# Designing a minibinder against a Planctomycetota stress responsive protein

A tryptophan sits in a loop of this stress responsive protein from Planctomycetota, between a largely polar helical surface and a strand bearing valines. An 89-residue minibinder is modelled across that site.

Target sequence: MLSHAVYFTMKDKGSIKSLIESCRTHLTNHPGVLSFAVGTCASEYDRQVNDRDFDVALEIIFESHAAHDTYQTSDRHQQFIADNAEKWAQVRVFDVDVDTLERN

Starting binder: SNLSFREATDAVADAFYEALKNKDFDEFLRRVERAGAKEMFDFLFNGHEAVAAAFFDLFLKQGMSREEIRALLRNLARFAREARERRRR

Modelled complex:
């Protein structure tokens, strides 16, 4: 089980909405996805430990490394990069081997 | 550079493939420069070395062949060209 989290800083804040729409279009409905979330910085949470240096966060939990790797090589993922990479000032990627997932 | 669109794309793909042999991403970047393919690298990745490095790690993990890497990058190049054409309207 792999958590794949990507934090984007945009060159132009006017592109935030189009990036989120592109995520929905190209990055949903991939095989082996357990959870998909995309959104913006919740800047009202501004404690010193809060890292607010991003505009869009994409957070995906894959059932396996193989599902993640298939997603990464997919045509839809390549289309997403091709459509959006010029919009990014910075991209930070956090890949986590998930030890514990609790459902309530 | 004197490379066609296809030749420049394949030069980037071949730079990936050759650098995988030594598991060395900096070698990939040097090979792109030596092949005169820097402009195509920038076209594909928009200056984001981290995105290129993510592909390098994926190609290494999957043991991708030269032809598989070429195919993936040809698709990315085509998508990138189409995306730029859509922005021109």
């Amino acid at each position: 089980m792999l958590s794949h989290a990507v934090y984007f800083t945009m060159k132009d804040k006017g592109s935030i909405k189009s990036l989120i729409e592109s995520c929905r279009t190209h990055l949903t409905n991939h095989p082996g996805v357990l959870s998909f979330a995309v959104g913006t910085c919740a800047s009202e949470y501004d404690r010193q430990v809060n890292d607010r240096d991003f505009d869009v966060a994409l957070e995906i939990i894959f059932e396996s490394h193989a599902a993640h790797d298939t997603y990464q090589t997919s045509d839809r993922h390549q289309q997403f990069i091709a459509d959006n990479a010029e919009k990014w000032a910075q991209v930070r990627v956090f890949d986590v081997d998930v030890d514990t997932l609790e459902r309530n | 550079s004197n490379l066609s669109f296809r030749e420049a794309t394949d030069a980037v793909a071949d730079a990936f493939y050759e650098a995988l042999k030594n598991k060395d991403f900096d070698e990939f970047l040097r090979r792109v420069e030596r092949a005169g393919a820097k402009e195509m690298f920038d076209f594909l990745f928009n200056g984001h070395e981290a995105v290129a490095a993510a592909f390098f790690d994926l190609f290494l993990k999957q043991g991708m062949s030269r032809e598989e890497i070429r195919a993936l990058l040809r698709n990315l190049a085509r998508f990138a060209r189409e995306a730029r054409e859509r922005r021109r309207r």

All structures and all shifts in binding described here come from computation, not experiment. Each round makes substitutions in the parent, the best binder so far.

## Helix 5 and the acidic rim

What happens when F79K and R86D put new charges on binder helix 5? The variant ranks level with the parent. Lys79 keeps Phe79's packing against target Gln78 and Gln79, adding a salt bridge to Asp75 and a hydrogen bond to Gln79. Binder Asp86 loses the arginine's bridge to target Asp83, so gains and losses may cancel.

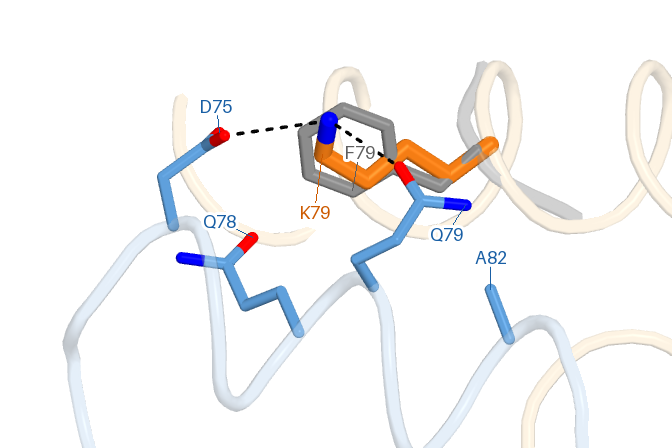
F79K beside target Asp75, Gln78 and Gln79, with the old side chain gray, the new one orange and target residues blue. In every panel, a dashed line is a polar contact in that particular model; some don't hold up in repeat predictions, and the text doesn't count them.

How does R87H, near that helix's end, fare? The predicted effect is neutral. Binder Arg87 pairs with target Glu86 and hydrogen-bonds to the Asp83 backbone, whereas histidine only grazes Asp83. Those arginine contacts appear dispensable.

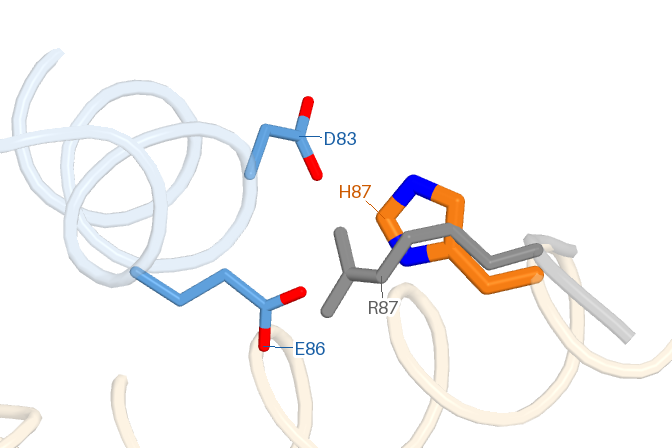
R87H near target Asp83 and Glu86.

What do N75P and R86T do on the same helix? They are predicted to weaken binding greatly, and no reliable complex emerges. Threonine cannot form a salt bridge with target Asp83, but that loss is tolerated in the first round. Proline distorting the helix beside target Asp75 and Gln78 is a plausible, unisolated cause.

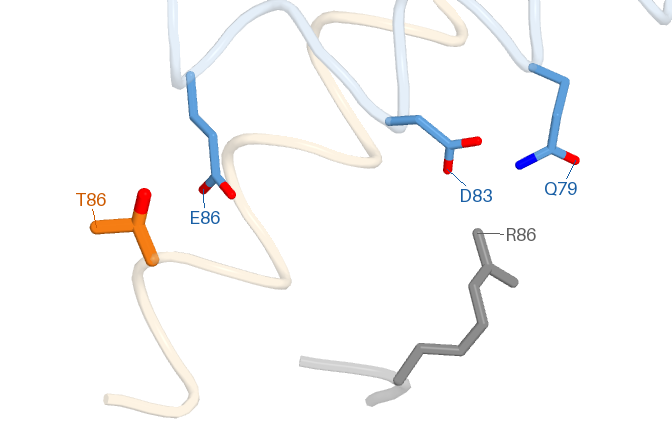
R86T laid onto the parent's pose, near target Gln79, Asp83 and Glu86.

## The loop and the paired helices

How does the loop substitution H48L fare with N75H? The pair underperforms in silico, and its placement is uncertain. Binder His48 hydrogen-bonds to the backbone of target Ala85 and Trp88, which a leucine side chain cannot do. Any contribution from His75 remains unresolved.

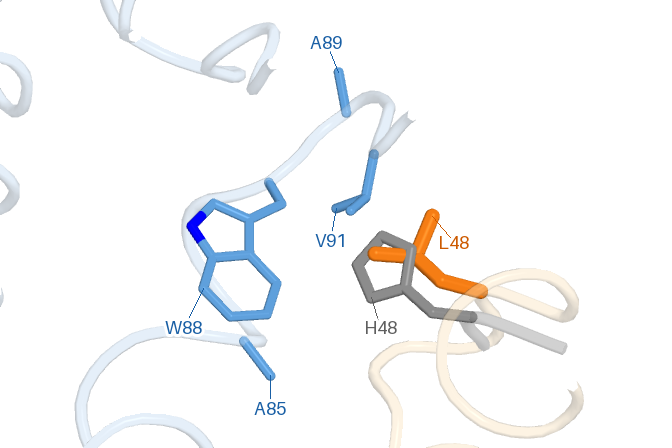
H48L among target Ala85, Trp88, Ala89 and Val91.

What follows from F55V in helix 4? It ranks far lower, with no dependable pose. Binder Phe55 rests against target Ile81, and the short, branched valine probably leaves that hydrophobic space underfilled.

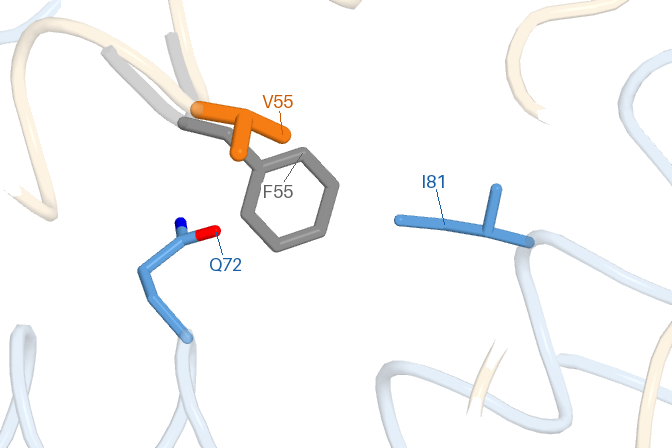
F55V laid onto the parent's pose, beside target Gln72 and Ile81.

Where do H48N and F79L leave the design? Its rank hardly moves. Binder Asn48 retains the hydrogen bond to target Ala85 but loses Trp88, while Leu79 stays against target Gln78 and Gln79 but leaves Asp75. Each replacement may preserve enough of the original role.

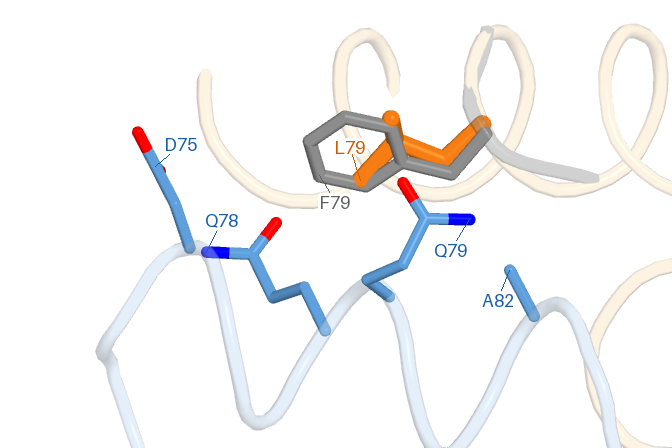
F79L beside target Asp75, Gln78 and Gln79.

What about L58P in helix 4 with L72T in helix 5? Predicted binding is about unchanged. Pro58 keeps contact with target Asp69 and Gln72, and Thr72 only brushes Gln78. Both lose target Thr73, but binder Phe59 now reaches it, perhaps compensating despite proline's usual cost in a helix.

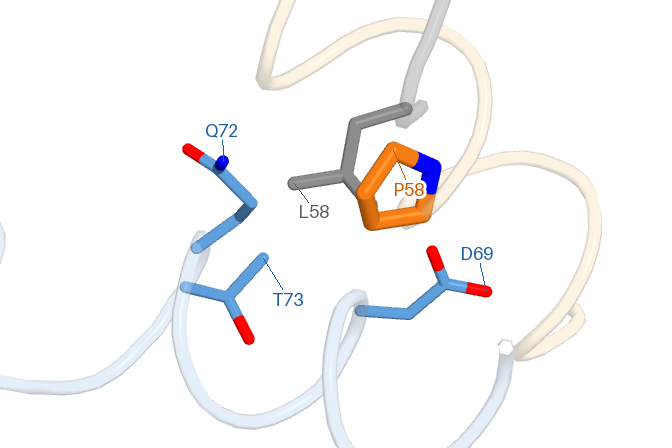
L58P facing target Asp69, Gln72 and Thr73.

How does helix 4 respond to F55T and L58K? The variant underperforms heavily in silico and cannot be placed confidently. It removes the ring against target Ile81 and puts a charge where leucine meets Asp69, Gln72 and Thr73. Losing both nonpolar side chains may undermine the helix's packing.

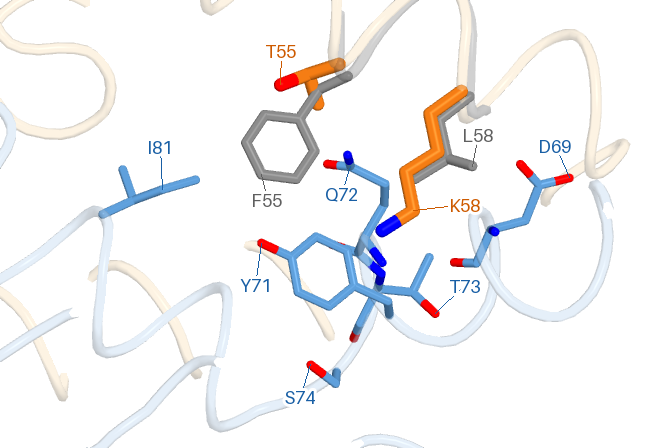
L58K and F55T laid onto the parent's pose, near target Asp69, Gln72, Thr73 and Ile81.

What comes of two glutamines, H48Q and K61Q? The predicted effect is negative, and the binding geometry is uncertain. Binder Lys61 hydrogen-bonds to target His65 and forms a salt bridge with Asp69, which neutral glutamine cannot fully reproduce. Gln48 may also fit the target's loop less well than histidine.

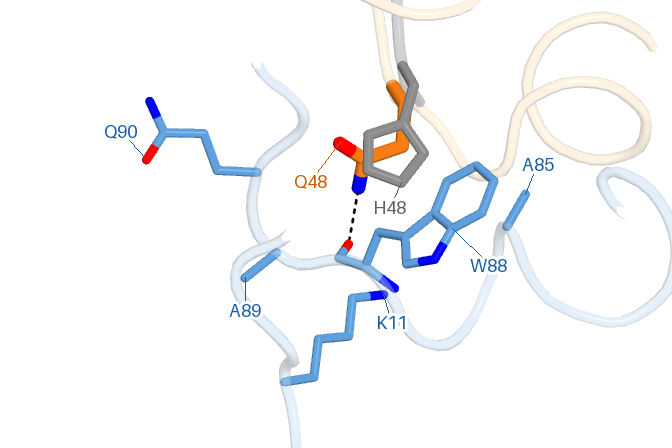
H48Q near target Ala85, Trp88 and Ala89.

What does N46G do in the binder's loop? It is predicted to strengthen binding and becomes the parent. Glycine gives up most of the asparagine's packing against target Ala85 and Glu86. However, binder Leu76 and Ala80 now meet target Ala82, and binder Arg84 pairs with target Glu86. A smaller, more flexible loop residue may let helix 5 settle closer.

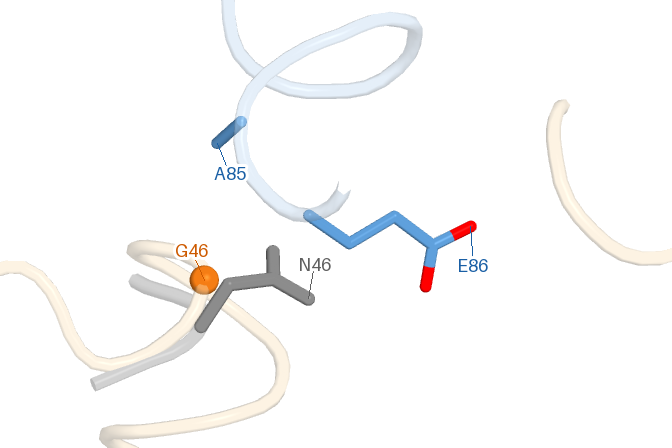
N46G beside target Ala85 and Glu86.

## Helix 4 and its surroundings

How does A54Q compare with this parent? The two rank about equally. Binder Ala54 has no stable target contact, while glutamine hydrogen-bonds to target Gln72 and lies against Val93. Added contacts alone do not guarantee a higher rank.

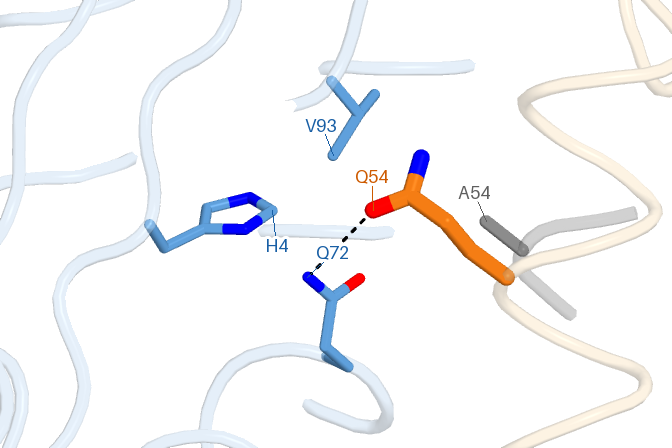
A54Q among target His4, Gln72 and Val93.

What is the effect of F55L? It ranks lower. Leucine loses the contact with target Ile81, as does binder Val51, and hydrogen bonds to target Ala85 and His65 disappear. Hydrophobicity seems insufficient here, and the ring's bulk may position the surrounding interface.

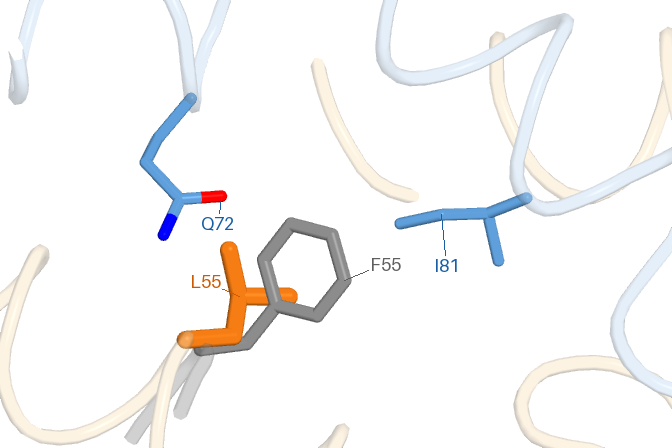
F55L near target Gln72 and Ile81.

How do L44V in helix 3 and K61G in helix 4 perform? The predicted effect is strongly negative, leaving no trustworthy pose. Binder Leu44 only skims target Ile81 but may support the fold. Glycine removes the lysine facing target Asp69 and tends to destabilize helices, so either substitution could be responsible.

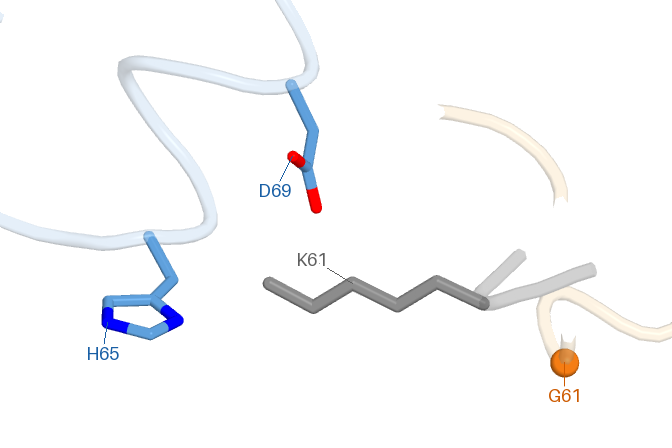
K61G beside target His65 and Asp69.

What does F55T do alone? It underperforms in silico. Threonine makes no lasting target contact, and binder Val51 again loses target Ile81. As with valine and leucine, a smaller side chain seems unable to replace the ring.

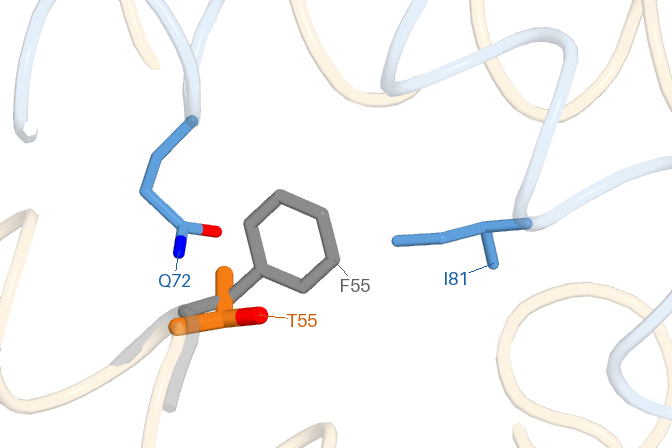
F55T near target Gln72 and Ile81.

What happens with A50R and V51M at the start of helix 4? They are predicted to weaken binding. Arg50, like alanine, scarcely reaches target Val91, and Met51 keeps valine's partners, target Ile81 and Trp88. Binder His48 loses contact with target Ala89, but the contacts otherwise explain little.

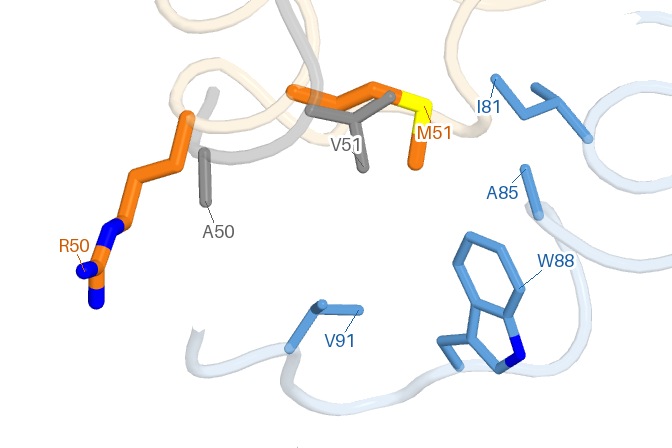
V51M and A50R near target Ile81, Trp88 and Val91.

## The target's glutamines and tryptophan loop

What results from combining A54Q and F79L? The pair outperforms the parent in silico, and both are carried forward. Gln54 reaches target Val93, while Leu79 keeps target Gln78 and Gln79 and leaves Asp75. Binder Asn75 gains a hydrogen bond to target Gln78, perhaps because leucine makes room. Since A54Q alone is neutral on the same parent, F79L appears to matter, though it may need its partner.

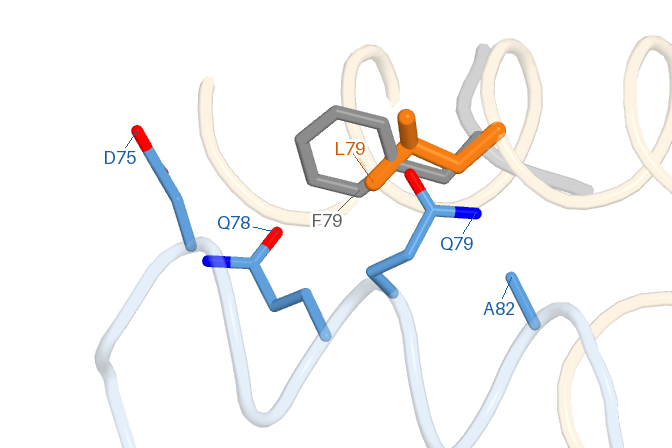
F79L among target Asp75, Gln78, Gln79 and Ala82.

How does H48F fare alongside the reversal L79F? The design ranks far lower. Phe48 spreads across target Trp88, Ala89, Gln90 and Val91 but lacks histidine's hydrogen bonds to the backbone. Phe79 regains target Asp75, while binder Asn75 loses its bond to Gln78. Broader packing apparently cannot repay the lost hydrogen bonds.

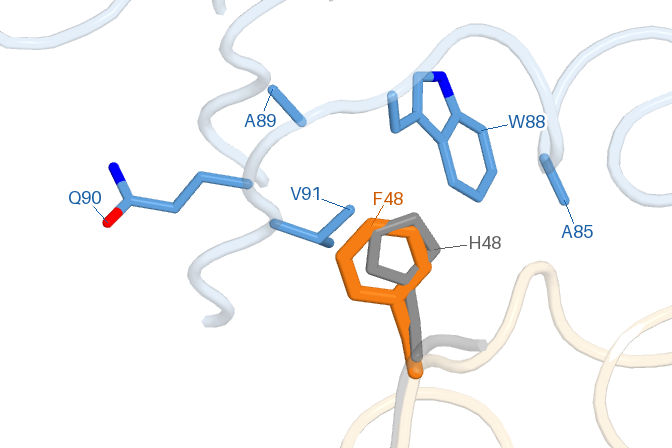
H48F beside target Ala85, Trp88, Ala89, Gln90 and Val91.

What does L58V do in helix 4? The predicted effect is large and positive, making this the parent. Valine keeps leucine's partners, target Asp69, Gln72 and Thr73. Binder Gln54 gains packing against target Gln72, and binder Leu72 recovers target Thr73, suggesting that the shorter side chain lets its neighbours approach.

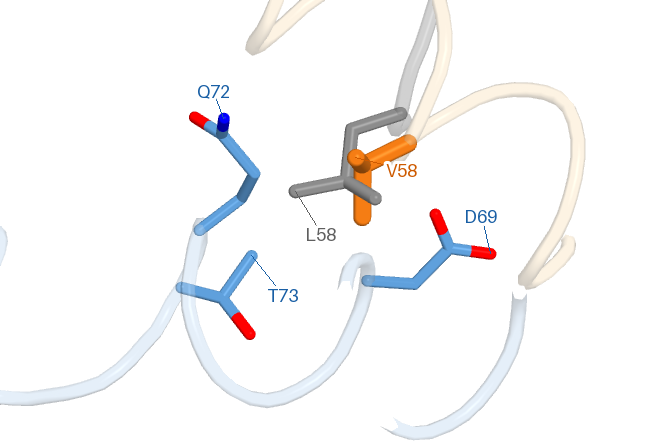
L58V facing target Asp69, Gln72 and Thr73.

## The whole interface

The best design carries N46G, A54Q, L58V and F79L. It ranks far higher than the start, and its interface is confidently modelled.

Final binder: SNLSFREATDAVADAFYEALKNKDFDEFLRRVERAGAKEMFDFLFGGHEAVAAQFFDVFLKQGMSREEIRALLRNLARLAREARERRRR

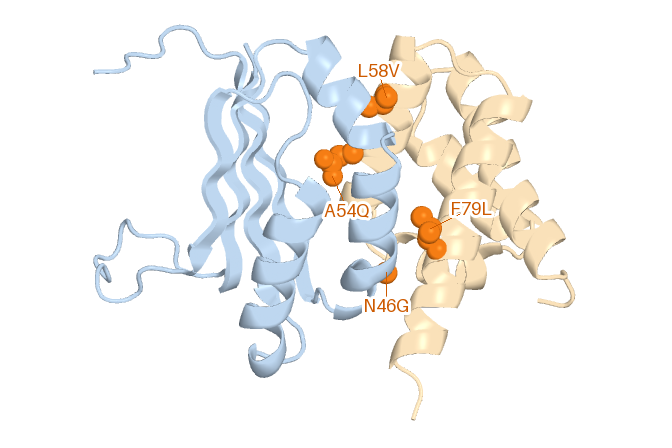
The final complex, with the target pale blue, the binder pale orange and side chains that differ from the start as orange spheres.

At the target's Trp88 loop, the predictions favor a binder side chain at position 48 that hydrogen-bonds to the backbone, with histidine best supported, and glycine at 46. Around target Ile81 they favor nonpolar binder residues: Val51, Leu76 and Phe55. That ring outranks every replacement tried alone, although its direct contact is not steady in the final model.

Along the target's helical surface, the favored binder has compact valine at 58, Lys61 opposite target Asp69, and Gln54 together with Leu79. Binder Leu72 and Asn75 engage target Gln78. Arginines on helix 5 complement target Asp83 and Glu86, though individual salt bridges appear expendable.

The predictions argue against shrinking binder position 55 or enlarging 50 and 51 together. With less certainty, because these substitutions come in pairs, they also disfavor nonpolar residues at 48, glycine at 61 and proline at 75.